Sequence changes in a minibinder against a Vibrio HEPN domain protein

The target is a HEPN domain-containing protein from Vibrio, possibly a single domain of it. The binder is a 93-residue minibinder.

Target sequence: MTMQNHWLKKAAFLLHQASEHLFACTLLTCTNYLPKSHNIEKLGKLCVQVDAEFATIFPLDNKFHRRCFRRLQRAYIEARYSEHYEITVEELTYLEGEVQKLKGLVEQVCLGRGQS

Starting binder sequence: MQVIALDLKKDGRVDVRYYRDLDLIFEEIVEDMSDAISLAKEILRKLGISATWIEIMIYDDEEDDVEDFDGSIEEYIEERGKLPSAVYIIIFQ

Co-folded model of the target and the binder:
């Protein structure tokens, strides 16, 4: 395993953790409820119920987008516990862009609704 | 964090691994998923009362799909009619 591959896996894990935190902050701020789950697809679907704009983050509308999101999901465990986990710079670059979009949306939604 | 991994091999055997944090504590290759589930239950029983939350993540490599399944692994297999490619049992204390 190359030094670059180690960094790619670590980056994927950190992007997963960022996504999970951003979804969790939305749910706590807007609904005061956070399920015990590390599944970002489940958390993201709950956020769509809070604000439909969340459906635009991590779209599953083509093969590349689906592959990237699944690689992000799997990073939670497999980046640390599977020798077969792989992710490319292209996939990470796309995911970083989606996390930045998510961060902006969460700030917008939570500032607009932060007090209930 | 403690993890029990059940990895389905191409030959149908299952590689069962138990980790404490990132340290591999135990590994055994068993004949099928039924044996793997039994071994995982034995490991969980020995970990016992200190576990406060268990999360089961089920992976299907052919569909490139991940599922946070609220039931048992046996229930997943019965409902889906197929074996998962991998199962990760995540144990929180």
């Amino acid at each position: 395993m190359t030094m670059q591959n180690h960094w790619l896996k670590k980056a994927a894990f950190l992007l997963h953790q960022a996504s999970e935190h951003l979804f969790a902050c939305t749910l706590l701020t807007c609904t005061n409820y956070l399920p015990k789950s590390h599944n970002i697809e489940k958390l993201g679907k709950l956020c769509v119920q809070v604000d439909a704009e969340f459906a635009t983050i991590f779209p599953l509308d083509n093969k590349f987008h689906r592959r990237c999101f699944r690689r992000l999901q799997r990073a939670y465990i497999e980046a640390r516990y599977s020798e077969h986990y792989e992710i490319t710079v292209e996939e990470l670059t796309y995911l970083e862009g989606e996390v930045q979009k998510l961060k902006g949306l969460v700030e917008q939604v939570c500032l607009g609704r932060g007090q209930s | 964090m403690q993890v029990i991994a059940l990895d389905l091999k191409k030959d149908g055997r299952v590689d069962v691994r138990y980790y404490r944090d990132l340290d591999l504590i135990f590994e055994e290759i068993v004949e099928d998923m039924s044996d793997a589930i039994s071994l995982a239950k034995e490991i969980l029983r020995k970990l016992g009362i200190s576990a406060t939350w268990i999360e089961i993540m089920i992976y299907d490599d052919e569909e490139d799909d991940v599922e946070d399944f609220d039931g048992s692994i046996e229930e997943y297999i019965e409902e889906r009619g197929k074996l998962p490619s991998a199962v990760y049992i995540i144990i929180f204390q």

The site on the target is mostly helical, with basic residues (Arg66, Arg67, Arg70, Arg71, Arg74, Arg80), acidic Glu41 and Glu78, polar Gln73, and the more hydrophobic Tyr76, Ile77 and Tyr81. A target loop adds Lys36, Ser37, His38 and Asn39.

All structures and binding outcomes here are computed predictions, not measurements. Each mutant changes the binder and is compared with the parent sequence, meaning the best design up to that point.

1. Would changing aspartate 68 to leucine and tyrosine 88 to asparagine hurt binding? Both sit on strands: Asp68 hydrogen-bonds to target Ser37 and touches Asn39, while Tyr88 lies against target Ile77 and Glu78 and hydrogen-bonds to the latter. Result: Yes, it is predicted to hurt badly. The binder cannot be placed reliably, so its new contacts are unknown. Asparagine may be too small to replace the ring, but either change could be responsible.

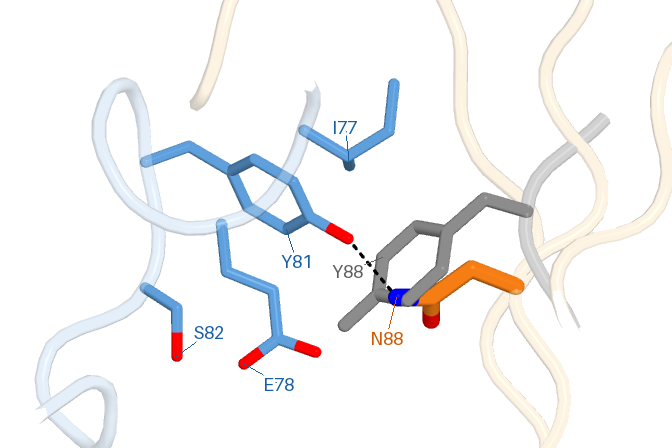
Tyrosine 88 to asparagine, with the old side chain in gray, the new one in orange, and target Ile77, Glu78, Tyr81 and Ser82 in blue. Dashes in these pictures mark polar contacts in a single prediction; only those that persist from model to model count as bonds in the text.

2. Is binding gained or reduced by changing aspartate 21 to serine and leucine 22 to phenylalanine? In this binder loop, the Asp21 backbone hydrogen-bonds to target Tyr81, and Leu22 rests on target Arg80 and Tyr81. Result: Reduced, by prediction. No dependable arrangement of the complex emerges. Phenylalanine might crowd the space that leucine fills, though its effect is not separated from serine's.

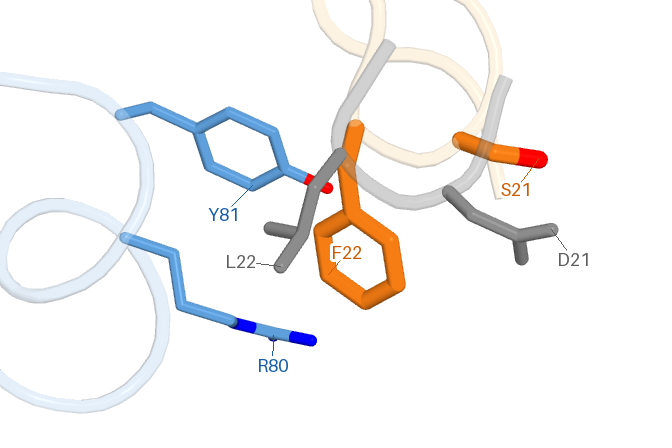
Leucine 22 to phenylalanine and aspartate 21 to serine, beside target Arg80 and Tyr81.

3. Is binding enhanced by changing tryptophan 53 to valine? This loop residue leans on target Lys36. Result: No, predicted binding is essentially unaltered, and the parent sequence stays. Val53 makes no consistent contact with the target, suggesting that the tryptophan's contact contributes little.

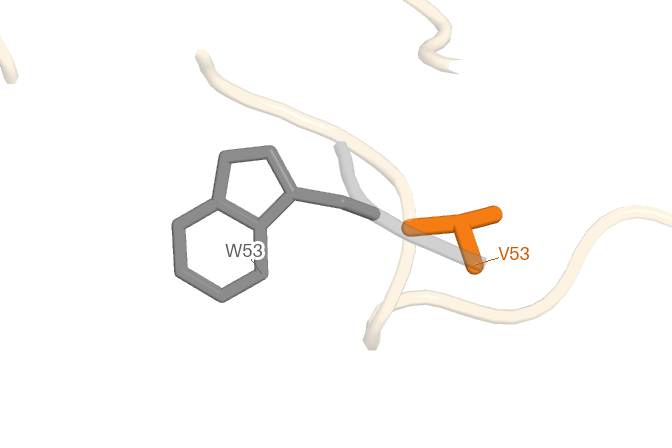
Tryptophan 53 to valine, with the old binder laid onto the new pose and no target residue near enough to draw.

4. Would changing methionine 1 to tryptophan hurt how the binder sticks? Met1, at the tip of the chain, touches target Tyr81. Result: Yes, a large loss is predicted. The binder's position becomes uncertain, so contacts offer no explanation. A rigid, bulky ring may fit here less readily than flexible methionine.

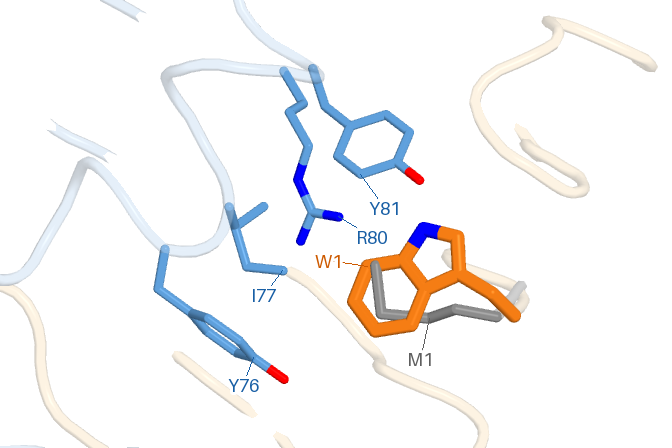
Methionine 1 to tryptophan, laid onto the earlier pose near target Tyr76, Ile77, Arg80 and Tyr81.

5. Is binding gained or reduced by changing arginine 17 to valine and tyrosine 19 to phenylalanine? On the binder's second strand, Arg17 grazes target Tyr81 and Tyr19 sits against it. Result: Greatly reduced in the prediction, with no trustworthy placement. Phenylalanine keeps the ring but drops the hydroxyl, and valine removes a long, charged side chain; either loss could matter.

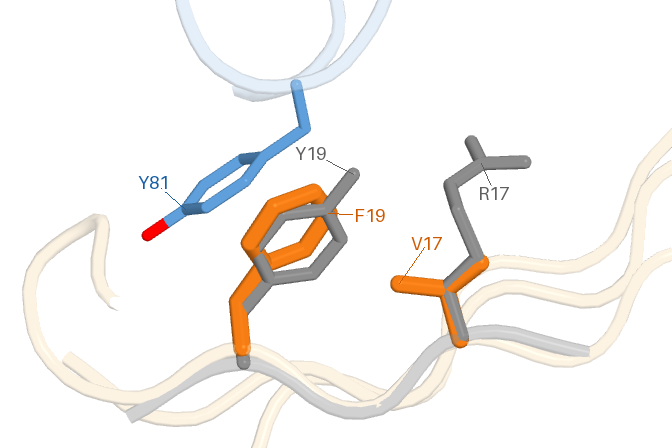
Tyrosine 19 to phenylalanine and arginine 17 to valine, laid onto the earlier pose beside target Tyr81.

6. Is binding enhanced by changing aspartate 21 to methionine and tryptophan 53 to glutamine? These loop residues supply a backbone hydrogen bond to target Tyr81 and a contact with target Lys36, respectively. Result: No, it is predicted to be sharply diminished. The modelled complex is too uncertain to read. Because position 53 tolerates valine, suspicion falls on Met21, although this mutant does not isolate it.

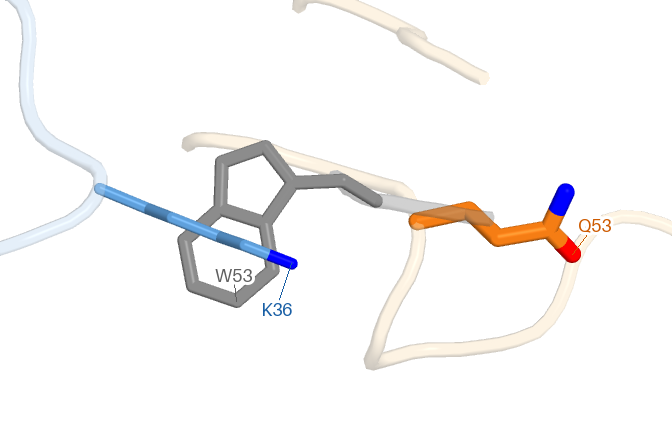
Tryptophan 53 to glutamine, laid onto the earlier pose beside target Lys36.

7. Would changing aspartate 21 to glycine and alanine 86 to arginine hurt binding? Asp21 bonds to target Tyr81 through its backbone, while Ala86, on the sixth strand, has no regular target partner. Result: No, it should actually help, and this mutant becomes the parent sequence. Gly21 keeps the backbone bond. Arg86 lies against target Glu78 and forms a salt bridge with it, despite the positive target Arg74 nearby. Binder Glu55 also takes over from Asp68 in bonding to target Ser37. The new charge pair plausibly helps, as may glycine's backbone freedom.

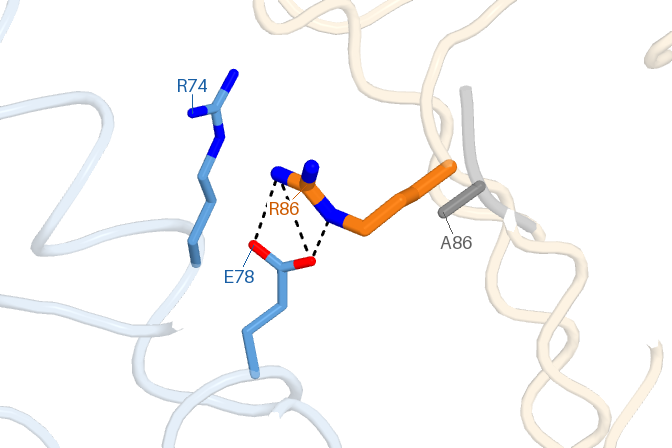
Alanine 86 to arginine, with target Arg74 and Glu78.

8. Is binding gained or reduced by changing arginine 86 to glutamate? Arg86 pairs with target Glu78 and lies near target Arg74. Result: Reduced, as modelled. Glu86 hydrogen-bonds to target Ser82 but puts a negative charge beside Glu78, and binder Glu55 loses its bonds to target Ser37 and His38. Trading attraction for repulsion is the likely cost.

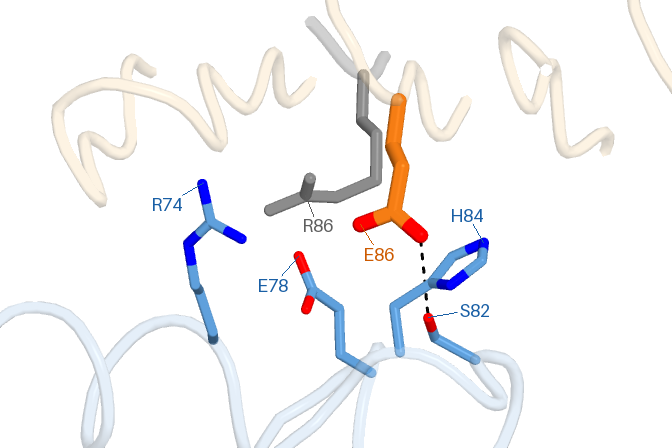
Arginine 86 to glutamate, among target Arg74, Glu78, Ser82 and His84.

9. Is binding enhanced by changing methionine 1 to leucine and aspartate 61 to leucine? Met1 contacts target Tyr81, and Asp61, in a loop, forms a salt bridge with target Arg74. Result: No, computed binding is diminished. Leu1 only brushes target Tyr76, Arg80 and Tyr81, and Leu61 has no lasting contact. Looser packing and the missing salt bridge may both contribute.

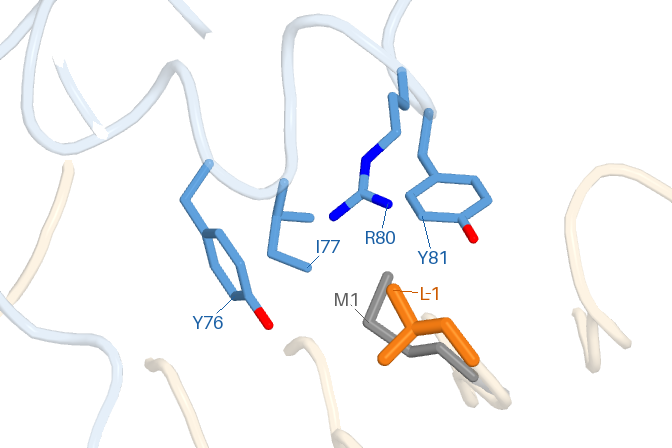
Methionine 1 to leucine, with target Tyr76, Ile77, Arg80 and Tyr81.

10. Would changing methionine 1 to tryptophan and glycine 21 to tyrosine hurt binding? Both meet target Tyr81, Met1 by packing and Gly21 through its backbone. Result: Yes, it is predicted to hurt. Trp1 lies against target Tyr76, Ile77 and Arg80, and Tyr21 keeps the backbone bond. Elsewhere, hydrogen bonds from binder Glu55 to target Ser37 and from binder Val66 to target Arg70 disappear. The added bulk may disturb the wider fit.

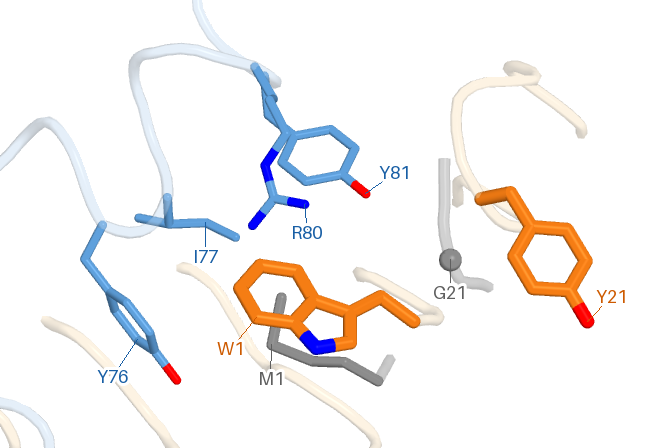
Methionine 1 to tryptophan and glycine 21 to tyrosine, near target Tyr76, Ile77, Arg80 and Tyr81.

11. Is binding gained or reduced by changing tryptophan 53 to aspartate? Trp53 still rests on target Lys36. Result: Neither; the prediction is about the same, and the change is not kept. Despite its opposite charge, Asp53 forms no stable pair with the lysine, and binder Glu55 loses its hydrogen bonds to the target loop. Again, the large ring appears dispensable.

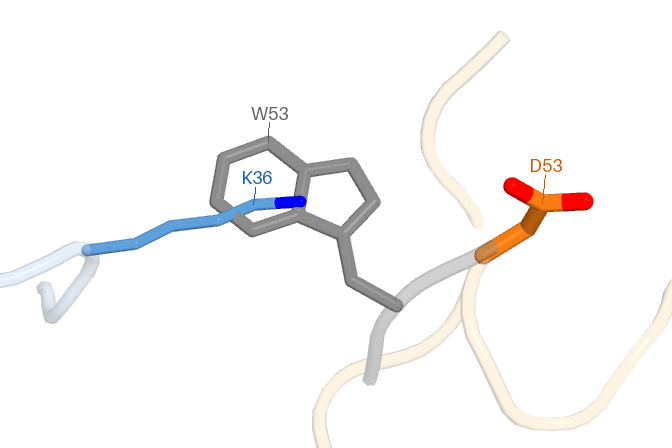
Tryptophan 53 to aspartate, with target Lys36.

12. Is binding enhanced by changing glutamate 55 to serine and aspartate 64 to isoleucine? Glu55, on the fourth strand, hydrogen-bonds to target Ser37 and the His38 backbone. Asp64, on the fifth, lightly touches target Arg67, Arg70 and Arg74. Result: No, expected binding is essentially unaltered, so the parent sequence stands. The binder shifts, Ser55 loses hold of the target, and Ile64 skims target Arg70 and Arg74. Neither acid seems essential, though the shift may compensate for their loss.

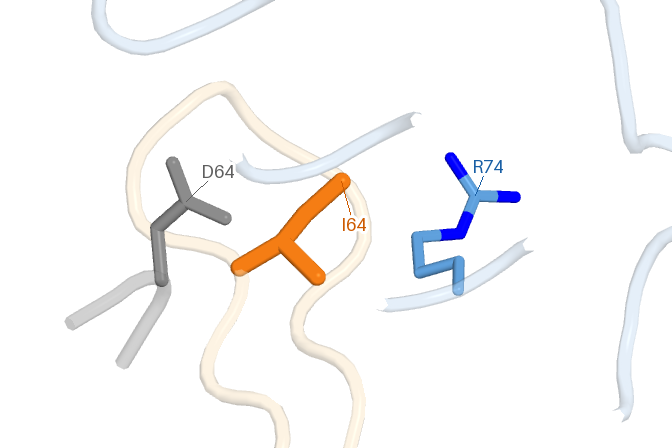
Aspartate 64 to isoleucine near target Arg74, with the old binder laid onto the new pose.

13. Would changing aspartate 68 to tyrosine hurt how the binder sticks? In the parent sequence, this fifth-strand residue hydrogen-bonds to target Gln73. Result: No, it is predicted to help greatly, and the change is carried forward. Tyr68 settles against target Asn39. Binder Val66 now packs against target Arg70 and Gln73, and the backbone of binder Glu63 bonds to target Arg66. Binder Glu67 loses both a repulsion from target Glu41 and a salt bridge with Lys45. The ring probably offers the target loop a broader surface and helps reseat the strand.

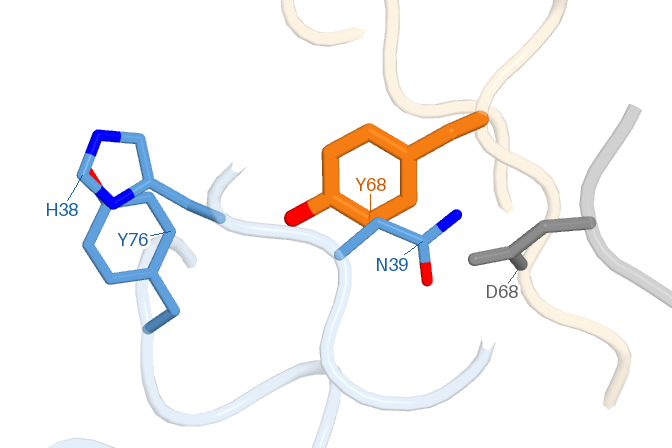
Aspartate 68 to tyrosine near target His38, Asn39 and Tyr76, with the old binder laid onto the new pose.

14. Is binding gained or reduced by changing tryptophan 53 to asparagine and tyrosine 59 to valine? Trp53 touches target Lys36, and Tyr59, on the fourth strand, lies against target Arg74. Result: Gained, by prediction, and both changes join the parent sequence. Asn53 hydrogen-bonds to the lysine, and Val59 keeps the arginine contact. Binder Met1 and Val3 gain packing against target Tyr76 and Ile77, respectively. The new bond, a closer fit from smaller side chains, or both could explain the gain.

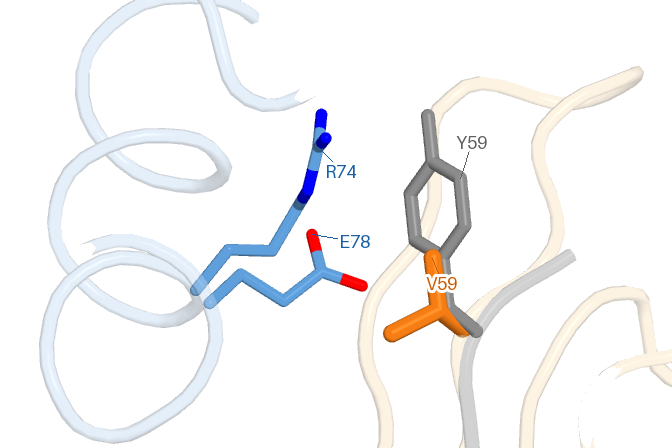
Tyrosine 59 to valine, with target Arg74 and Glu78.

15. Is binding enhanced by changing alanine 51 to leucine and tyrosine 88 to arginine? Ala51, in a loop, has no persistent target contact, while Tyr88 covers target Ile77 and Glu78 and hydrogen-bonds to the latter. Result: No, modelled binding is greatly diminished. Leu51 remains unengaged. Arg88 touches target Ile77 and forms a salt bridge with Glu78, but binder Arg86 stops packing against that glutamate. Another charge pair apparently cannot replace the ring, though an indirect effect of Leu51 is possible.

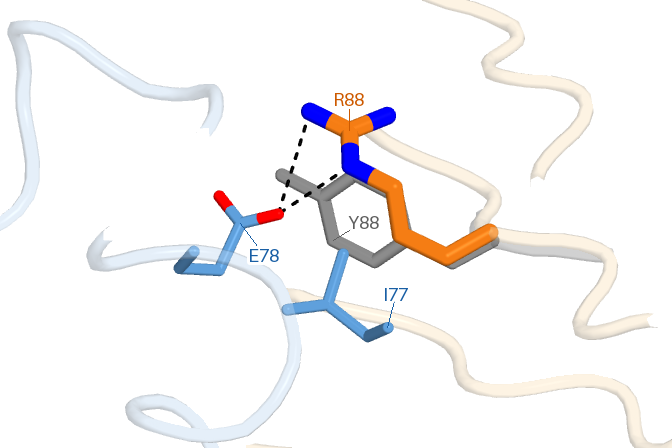
Tyrosine 88 to arginine, with target Ile77 and Glu78.

16. Would changing isoleucine 90 to tryptophan hurt binding? Ile90, on the sixth strand, nestles against target Tyr76 and Ile77. Result: Yes, weaker binding is predicted. Trp90 keeps both partners and also reaches target His38, so the contacts alone do not explain the loss. The ring may be too large to sit comfortably.

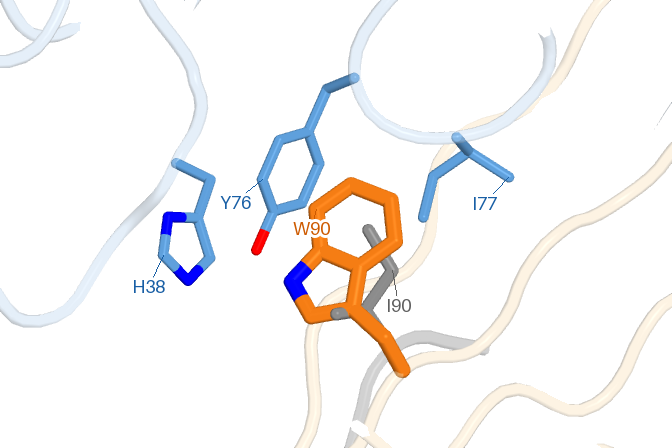
Isoleucine 90 to tryptophan, with target His38, Tyr76 and Ile77.

The best design is mutant 14, which is predicted to bind far better than the start and has a confidently modelled interface. It carries aspartate 21 to glycine, tryptophan 53 to asparagine, tyrosine 59 to valine, aspartate 68 to tyrosine and alanine 86 to arginine.

Final binder sequence: MQVIALDLKKDGRVDVRYYRGLDLIFEEIVEDMSDAISLAKEILRKLGISATNIEIMIVDDEEDDVEYFDGSIEEYIEERGKLPSRVYIIIFQ

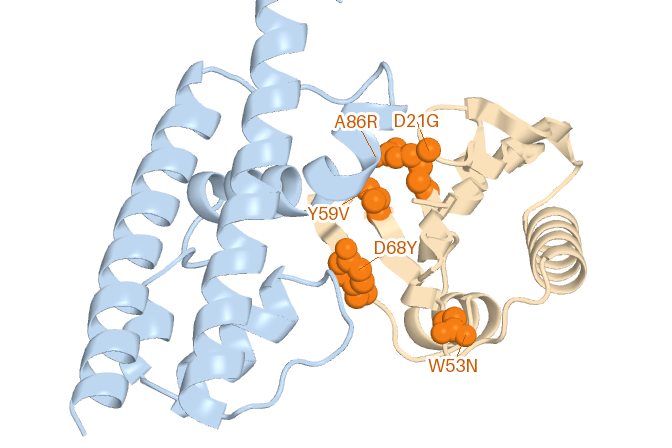
The whole final complex, with the target in pale blue, the binder in pale orange, and side chains that differ from the start as orange spheres.

The predictions favor a binder that covers target Tyr76, Ile77 and Tyr81 with well-fitted hydrophobic and aromatic side chains, here Met1, Val3, Tyr19, Met57, Tyr88 and Ile90. They also favor tyrosine at binder position 68, against target Asn39, and arginine over glutamate at 86, facing target Glu78. Binder Gly21, Asn53 and Val59 suggest room for smaller residues, though each arrives alongside another change. Binder Asp64 and Asp65 pair with target arginines, but positions 55 and 64 tolerate being replaced together, and 53 accepts several side chains.

The predictions argue against tryptophan at binder positions 1 and 90 and a negative charge at 86. With less certainty, because the evidence comes from paired changes, they also discourage large side chains at 21 and giving up binder Tyr88, Asp61, Leu22, or Arg17 and Tyr19.